The target was the C-terminal sensor domain-containing protein of a DeoR-like transcriptional repressor from Duganella guangzhouensis: MDQRCEREVDDARARARAIAQAAAAMCADGDTIILCGATAATMAEFLLSKRMRILTNSLGAAGRLMADSDNEVFFAGGVLRVNGSPLTATPDVGFVRGFYADRIFVGASGLSSLGLTAGDSEAEAAYHLLGQAREVIVLAESAQLRAGAGLYLCGLEQVSCVITDDQLAVGSLQTLLLAGTLVKQVNPRDRSCSTSLTRAGSASCGRSGGVSTFH

The starting design was a 93-residue minibinder: MRFSDEERREYKKKQKRSVMKIYIQLLVLMKEAESEEEREEFDEVFKQLIQLLKKLFGSEEAEELLRYFEQNYNTMTAEELKEEAEAMLEALR

Backbone model:
């Protein structure tokens, strides 16, 4: 029984790590990106070798990237949450208003046909940051996409891509595909950046087909 | 968006002030922590914040700041911590 619980935790960590790694693989030197919230902040370990401009409201990501990388890092500032949740700052609107990015990476904790949801602090932070990027990339474990809890994050039409694990329920995948949302499903046992890329109804997107690996 | 040298300096000033405020808020949270689990969580965040302080203020200034609050932390109230931090931010301008 205890070994089953530990294996399930280790499997969840592997899925979250694979999702973060796949998200980081979308980034290239010279990009400007936003890492919004604790989930997106897990990408930091995979960005250390890159040379980008990065805005984040995560203390851990900002500290790690400033210490161990050549990225130009901007910490969004704000006020810490006091209730024992992962400590991220609510962004300072005046600070972030002039920052525009190629991509924002944000975590989600629920899915319905009406959109994606997140916990209170993540939804509040995202409200200030989602409009500051050309593309919205959502990171979520498949179990979260079924639960459907939390506060409104964004509509599916605002999302360029959802990166999730290989255990996504058929109903959740259908919901995303019917909305025209690109879905990347990652395999936690695969240490390469090879992933399944799925988009319903798309003739082409200007990239190599939907089964290509990420660079 | 491109940052001029002046805009970059302004963002760095804002970052220094914001990180100082967060540092003081964390010190207050550590004083008020009710469980060892909370203290361990805050301590891990504190280690990450120290790295950010060193990068933004420079190692010498950051260590001086950390020493000051380490020496005085146990004798200061949360309100006194906030007041001292505001005075330091004003002096650093």
């Amino acid at each position: 029984m205890d070994q089953r619980c530990e294996r399930e935790v280790d499997d969840a960590r592997a899925r979250a790590r694979a999702i973060a790694q796949a998200a980081a693989a979308m980034c290239a030197d010279g990009d400007t990106i936003i890492l919004c919230g604790a989930t997106a902040a897990t990408m930091a370990e995979f960005l250390l070798s890159k040379r980008m401009r990065i805005l984040t409201n995560s203390l851990g990501a900002a500290g790690r990237l400033m210490a161990d990388s050549d990225n130009e890092v901007f910490f969004a500032g704000g006020v810490l949450r006091v209730n024992g949740s992962p400590l991220t700052a609510t962004p300072d609107v005046g600070f972030v208003r002039g920052f525009y990015a190629d991509r924002i990476f944000v975590g989600a904790s629920g899915l319905s046909s009406l959109g994606l949801t997140a916990g209170d602090s993540e939804a509040e932070a995202a409200y200030h940051l989602l409009g500051q990027a050309r593309e919205v990339i959502v990171l979520a474990e498949s179990a979260q996409l079924r639960a459907g809890a939390g506060l409104y994050l964004c509509g599916l039409e605002q999302v360029s891509c959802v990166i999730t694990d290989d255990q996504l329920a058929v109903g959740s995948l259908q919901t995303l595909l019917l909305a025209g949302t690109l879905v990347k499903q990652v395999n936690p046992r695969d240490r390469s950046c090879s992933t399944s890329l799925t988009r319903a109804g798309s003739a082409s997107c200007g990239r190599s087909g939907g089964v290509s690996t990420f660079h | 968006m491109r940052f001029s040298d002046e805009e970059r300096r302004e963002y760095k000033k804002k970052q220094k002030r914001s990180v100082m405020k967060i540092y003081i808020q964390l010190l207050v949270l550590m004083k008020e922590a009710e469980s060892e689990e909370e203290r361990e969580e805050f301590d891990e965040v504190f280690k990450q914040l120290i790295q950010l302080l060193k990068k933004l203020f420079g190692s010498e200034e950051a260590e001086e700041l950390l020493r000051y609050f380490e020496q005085n932390y146990n004798t200061m109230t949360a309100e006194e911590l906030k007041e001292e931090a505001e005075a330091m931010l004003e002096a650093l301008r």

All structures and outcomes here were computed, and no binding was measured.

The site ran across the target's strands and neighbouring loops and helices. At one end, the binder's opening loop and first helix met an aromatic patch of target residues Phe74, Phe95 and Phe99. That helix continued over the target's Phe75 and Gly78 toward Leu80 and Val82. The binder's second helix lay against the target's Leu87 and the helical stretch from Gly60 to Met66.

The short version for Gln48 to His, in the binder's second helix, was that predicted binding stayed about the same. Glutamine had rested on the target's Gly60 and hydrogen-bonded to its backbone. Histidine lost that bond but touched the target's Gly60, Gly63 and Arg64, apparently an even trade. The starting design was retained.

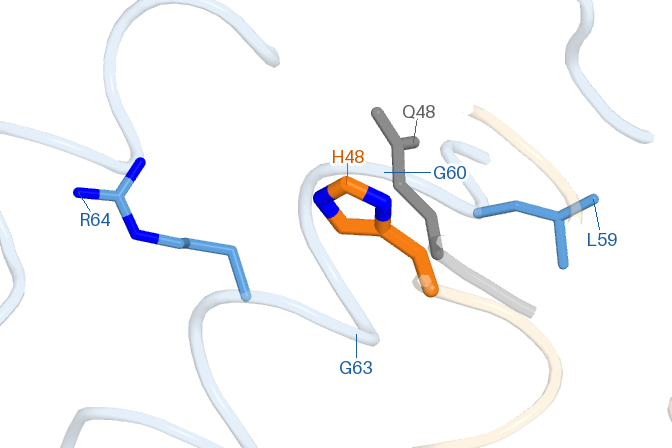
Gln48 to His, with the old side chain in gray, the new one in orange, and target residues Leu59, Gly60, Gly63 and Arg64 in blue. Throughout, dashed lines are the polar contacts of just the one model drawn; the description keeps to bonds found in a majority of the models.

Against the best design so far, Leu52 to Tyr was predicted to make a poorer binder. Leucine, one turn further along the second helix, had nestled against the target's Ala62, Gly63 and Met66. The variant could not be placed reliably on the target, so its contacts were unknown, though a bulky ring may have fitted this nonpolar spot poorly.

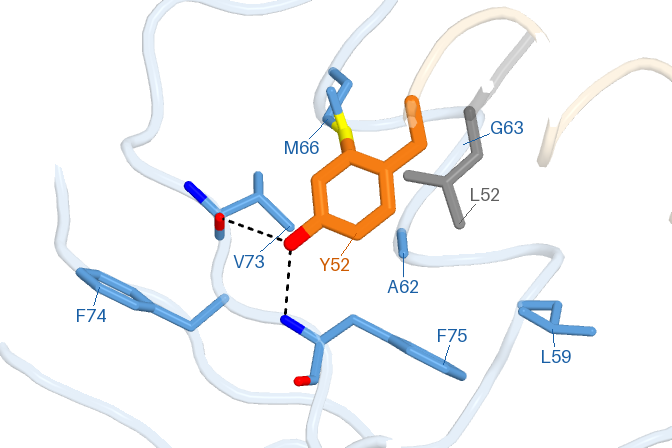
Leu52 to Tyr, near target residues Leu59, Ala62, Gly63, Met66 and Phe75.

For the Leu52 to Lys variant, the predicted affinity declined. Again, no dependable binding arrangement emerged. Lysine is flexible and charged, and probably made a poor substitute for a compact hydrocarbon against the target's Ala62 and Met66. Leucine stayed.

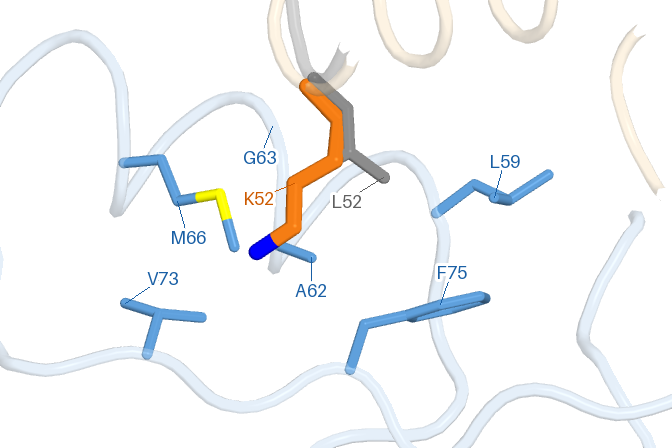
Leu52 to Lys, laid onto the earlier design's pose, with target residues Leu59, Ala62, Gly63 and Met66.

The Phe42 to Ile variant bound the target far better in the prediction. This second-helix phenylalanine had leaned on the target's Leu87, which isoleucine only grazed. The gains appeared in the binder's first helix: Leu29 moved from the target's Val82 to Leu87, Leu26 reached the target's Leu80, and Ser18 met the target's Gly77. Removing the ring may have let that helix settle more closely. The mutation was carried forward.

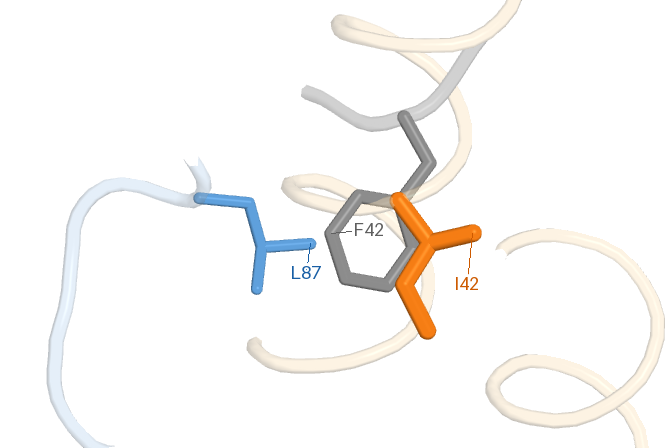
Phe42 to Ile, beside target residue Leu87.

In short, Val45 to Ala was predicted to weaken binding. Valine, in the second helix, had covered the target's Leu87, whereas alanine only brushed the target's Leu59 and Leu80. Leu87 also lost its contact with the binder's Leu29, and both its packing and its backbone hydrogen bond with the binder's Glu41. Valine's bulk seemed to support this whole cluster, and it was retained.

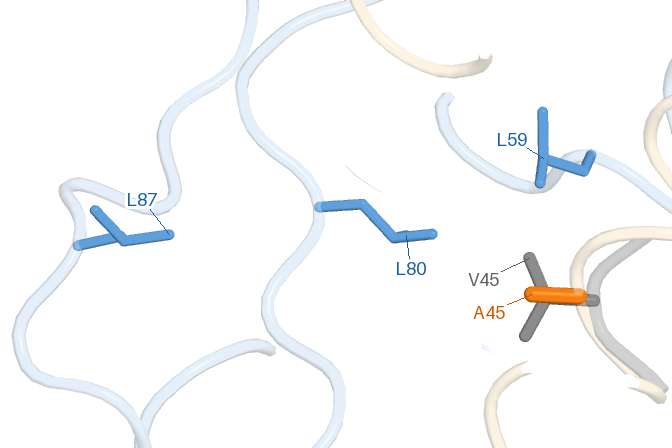
Val45 to Ala, with target residues Leu59, Leu80 and Leu87.

Compared with the best design so far, Phe3 to Leu was predicted to make a better binder. Both side chains reached from the opening loop to the target's Phe74. Elsewhere, the binder's Ser18 switched its hydrogen bond from the backbone of the target's Gly78 to that of Gly77. The binder's Leu29 and Glu41 picked up the target's Val82 and Ser85, respectively, while its Leu49 left the target's Leu59. The smaller side chain may have allowed a better overall seating, and Leu3 was kept alongside Ile42.

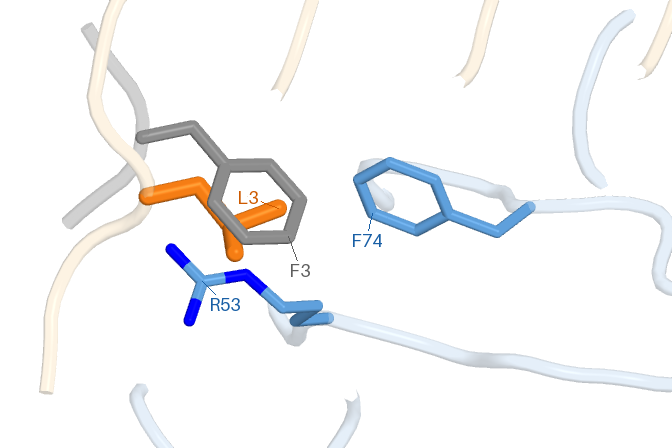
Phe3 to Leu, beside target residues Arg53 and Phe74.

For the Ser18 to Ala variant, the computed affinity fell. Alanine, in the first helix, could touch the target's Gly77 but had no hydroxyl to bond to its backbone. Contacts from the binder's Ile22 and Glu41 to the target's Val79 and Ser85 also disappeared. This suggested that this stretch of target loop suited a polar partner.

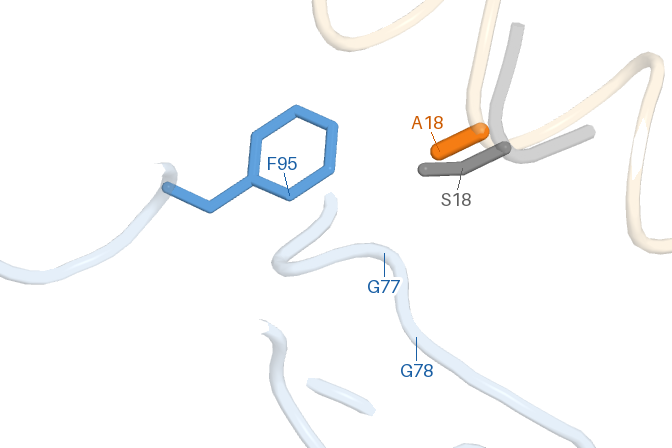
Ser18 to Ala, with target residues Gly77, Gly78 and Phe95.

As for Gln15 to Ser, the variant was expected to bind worse. This first-helix glutamine had done two jobs, lying against the target's Phe74 and Phe95 while hydrogen-bonding to the backbone of Phe75. Serine kept the bond but lost both rings. That packing probably mattered, and new contacts between the binder's Tyr11 and the target's Phe99 did not make up the difference.

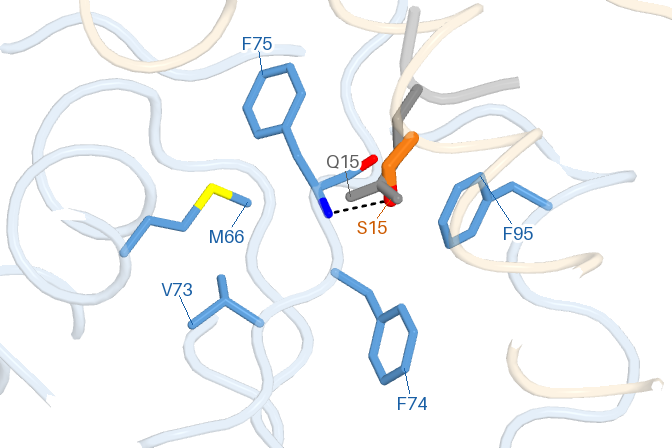
Gln15 to Ser, among target residues Phe74, Phe75 and Phe95.

The prediction for Leu3 to Tyr was far worse binding. Tyrosine left the target's Phe74 for its Arg53, and the binder's Met1, Gln15 and Ser18 lost their hydrogen bonds to the target. Together with the earlier phenylalanine, this suggested that an aromatic ring fitted the opening loop less well than leucine, with effects reaching along the first helix.

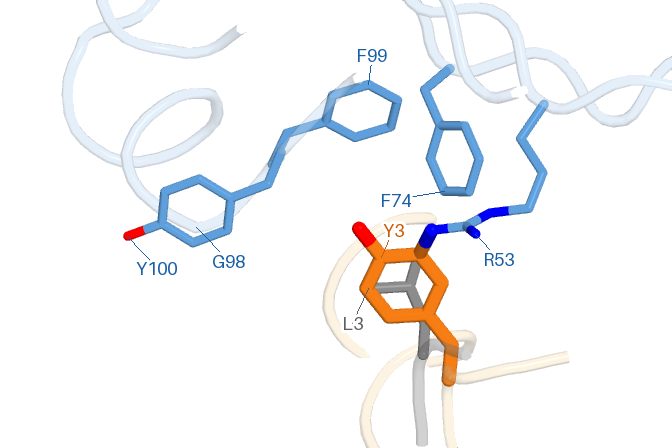
Leu3 to Tyr, near target residues Arg53, Phe74, Phe99 and Tyr100.

Against the best design so far, Leu52 to Glu was predicted to leave a much poorer binder. By now leucine touched the target's Leu59, Ala62, Met66 and Phe75, a thoroughly nonpolar set. The variant's position on the target was too uncertain to interpret, but stripping water from a carboxylate in such surroundings would be expected to be costly.

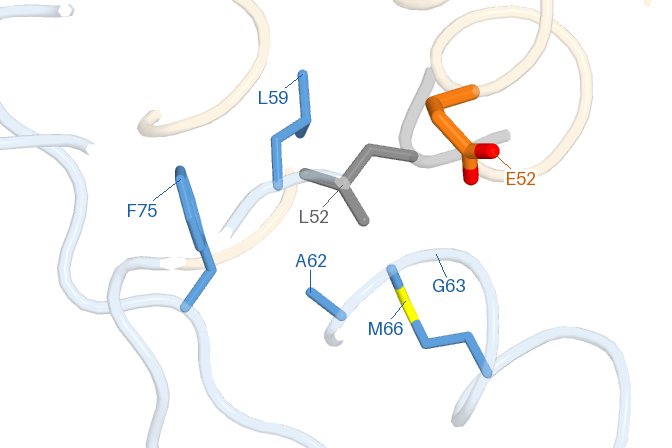
Leu52 to Glu, with target residues Leu59, Ala62, Met66 and Phe75.

For the Gln15 to Val variant, the modelled affinity dropped sharply. No trustworthy complex was obtained, so any explanation rested on chemistry. Valine lacks the reach that took glutamine to the target's Phe74 and Phe95, and its side chain cannot hydrogen-bond to the backbone of Phe75. It is also less comfortable in a helix.

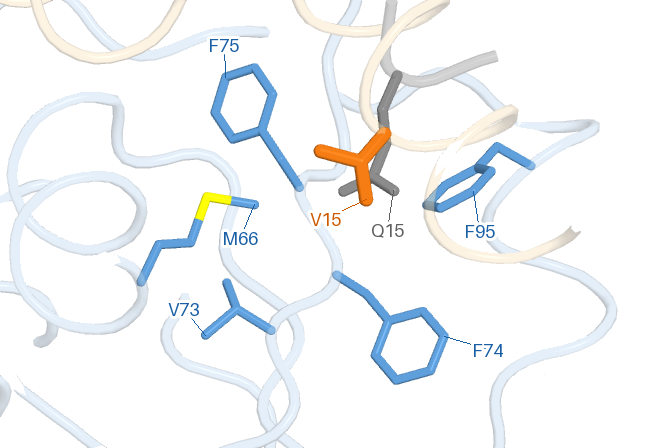
Gln15 to Val, among target residues Phe74, Phe75 and Phe95.

With Leu29 to Tyr, the variant was predicted to bind far worse. Tyrosine, in the first helix, still met the target's Val82 as leucine had. However, the binder's Ile22, Glu41 and Gln48 lost the target's Val79, Ser85 and Leu59, respectively. Making room for the ring may have disturbed the seating of both helices.

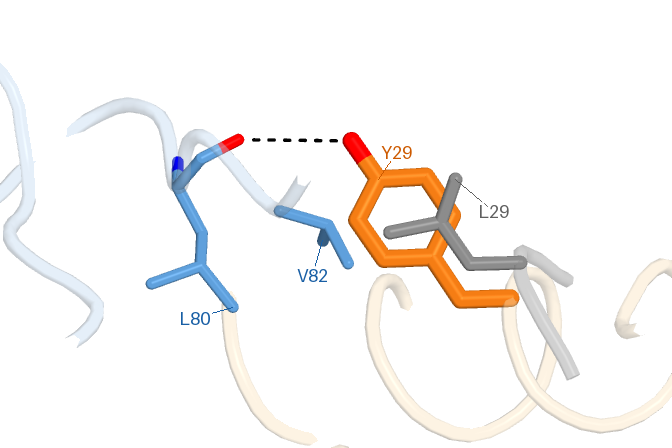
Leu29 to Tyr, beside target residues Leu80 and Val82.

The short version for Arg2 to Lys was that computed binding held steady. Either side chain in the opening loop only skimmed the target's Arg53, and the positive charge was preserved. The binder's Leu29 slipped off the target's Val82 at no evident cost. Arginine stayed in place.

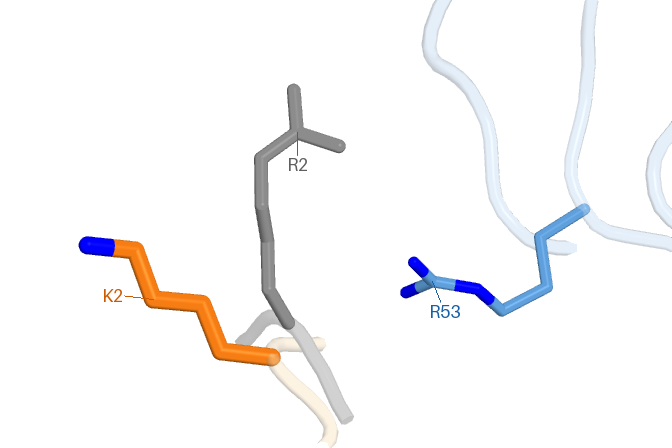
Arg2 to Lys, beside target residue Arg53.

Relative to the best design so far, Leu52 to Phe was predicted to give a far poorer binder. Leucine's fit among the target's Leu59, Ala62, Met66 and Phe75 gave way to a complex that could not be modelled with confidence. Since phenylalanine is also nonpolar, the substitutions here together implied that size and shape mattered as well as hydrophobicity.

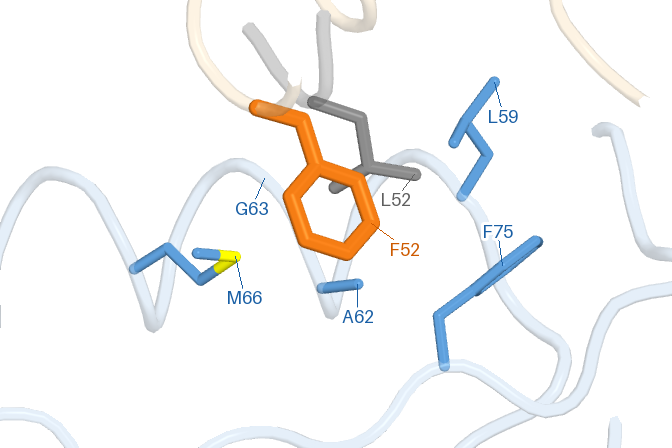
Leu52 to Phe, with target residues Leu59, Ala62, Met66 and Phe75.

For the Lys14 to Gly variant, the predicted affinity declined steeply. Lysine had lain against the target's Phe95, which glycine scarcely reached. The binder's Glu41 and Leu52 also lost the target's Ser85 and Leu59. Glycine both removes a side chain and tends to loosen a helix, and either effect could have hurt here in the first helix.

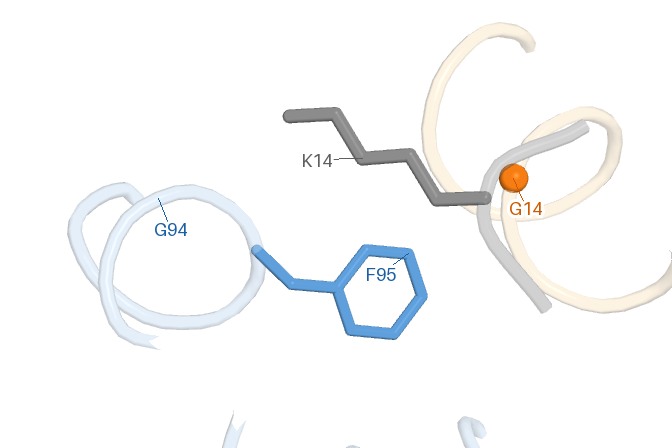
Lys14 to Gly, beside target residues Gly94 and Phe95.

The Tyr11 to Phe variant bound worse in the model. Both rings reached from the first helix to the target's Phe74 and Phe95, while contacts further along were reshuffled. Tyrosine had hydrogen-bonded to the target's Phe95 backbone in the starting design, but that bond was already absent from the best design so far. The contacts therefore offered no clear explanation.

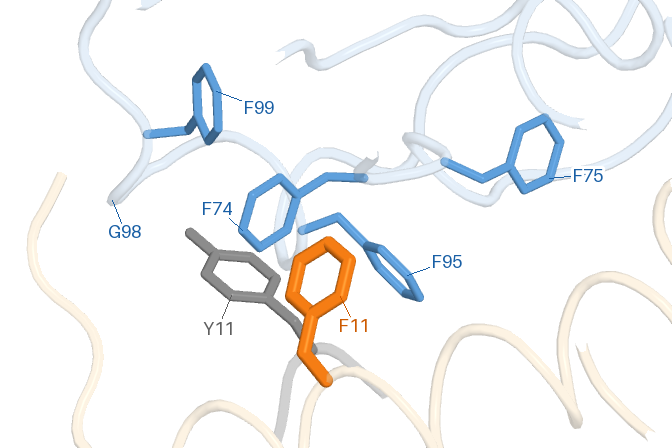
Tyr11 to Phe, among target residues Phe74, Phe95 and Phe99.

In short, Ser18 to Asn was predicted to improve binding. Serine had bonded to the backbone of the target's Gly77, whereas the longer asparagine rested on the target's Gly78 and hydrogen-bonded to its Asp92. The binder's Ile22 also gained Gly78, although some packing against the target's Leu59 and Ser85 was lost. An amide able to reach the aspartate plausibly explained the gain, consistent with alanine's poorer showing. The mutation was kept.

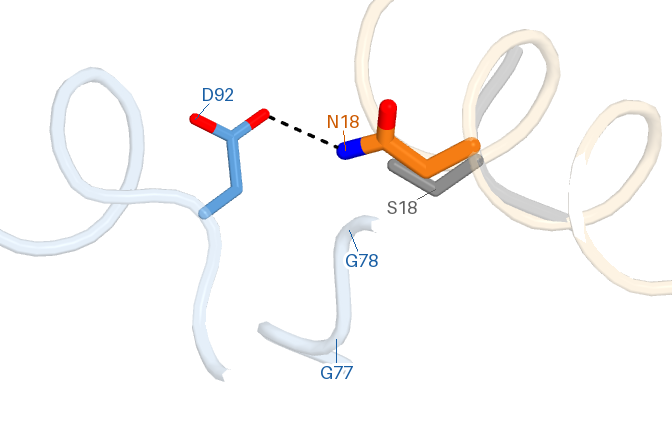
Ser18 to Asn, with target residues Gly77, Gly78 and Asp92.

The best design overall combined Phe3 to Leu, Ser18 to Asn and Phe42 to Ile. It had a confidently modelled interface and was predicted to bind far better than the start. Its sequence was: MRLSDEERREYKKKQKRNVMKIYIQLLVLMKEAESEEEREEIDEVFKQLIQLLKKLFGSEEAEELLRYFEQNYNTMTAEELKEEAEAMLEALR

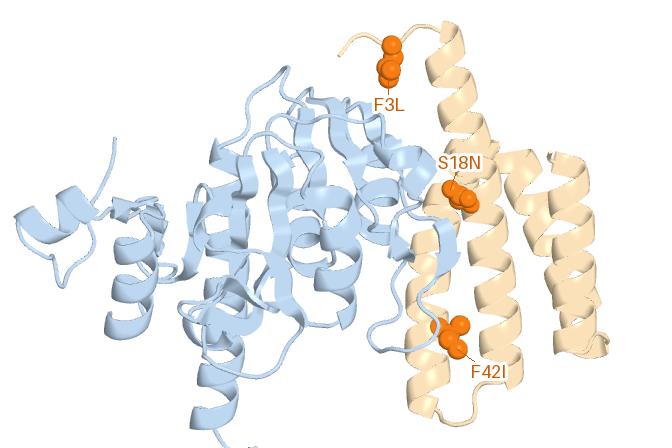
The whole final complex, with the target in pale blue, the binder in pale orange, and side chains that differ from the start as orange spheres.

Taken together, the predictions favored a binder that covered this target's nonpolar surface with closely sized side chains and placed hydrogen bonds along it. At the target's Phe74 and Phe95, they preferred leucine at binder position 3, tyrosine at 11, lysine over glycine at 14, and a glutamine at 15 that could both pack and bond to the backbone. Position 18 was best served by a polar side chain long enough to reach the target's Asp92. The binder's Val19, Ile22, Gln25 and Leu26 covered the target from Phe75 to Leu80, and its Arg8 formed a salt bridge with the target's Glu72, though none of these was varied.

In the binder's second helix, the predictions favored isoleucine over phenylalanine at 42, valine at 45 against the target's Leu87, and leucine at 52 against the target's Ala62, Met66 and Phe75. Binder positions 2 and 48 each tolerated the one substitution tried. The choices to avoid were aromatic rings at 3, 29, 42 and 52, a charge at 52, loss of the polar group at 11 or 18, and shorter side chains at 14, 15 and 45.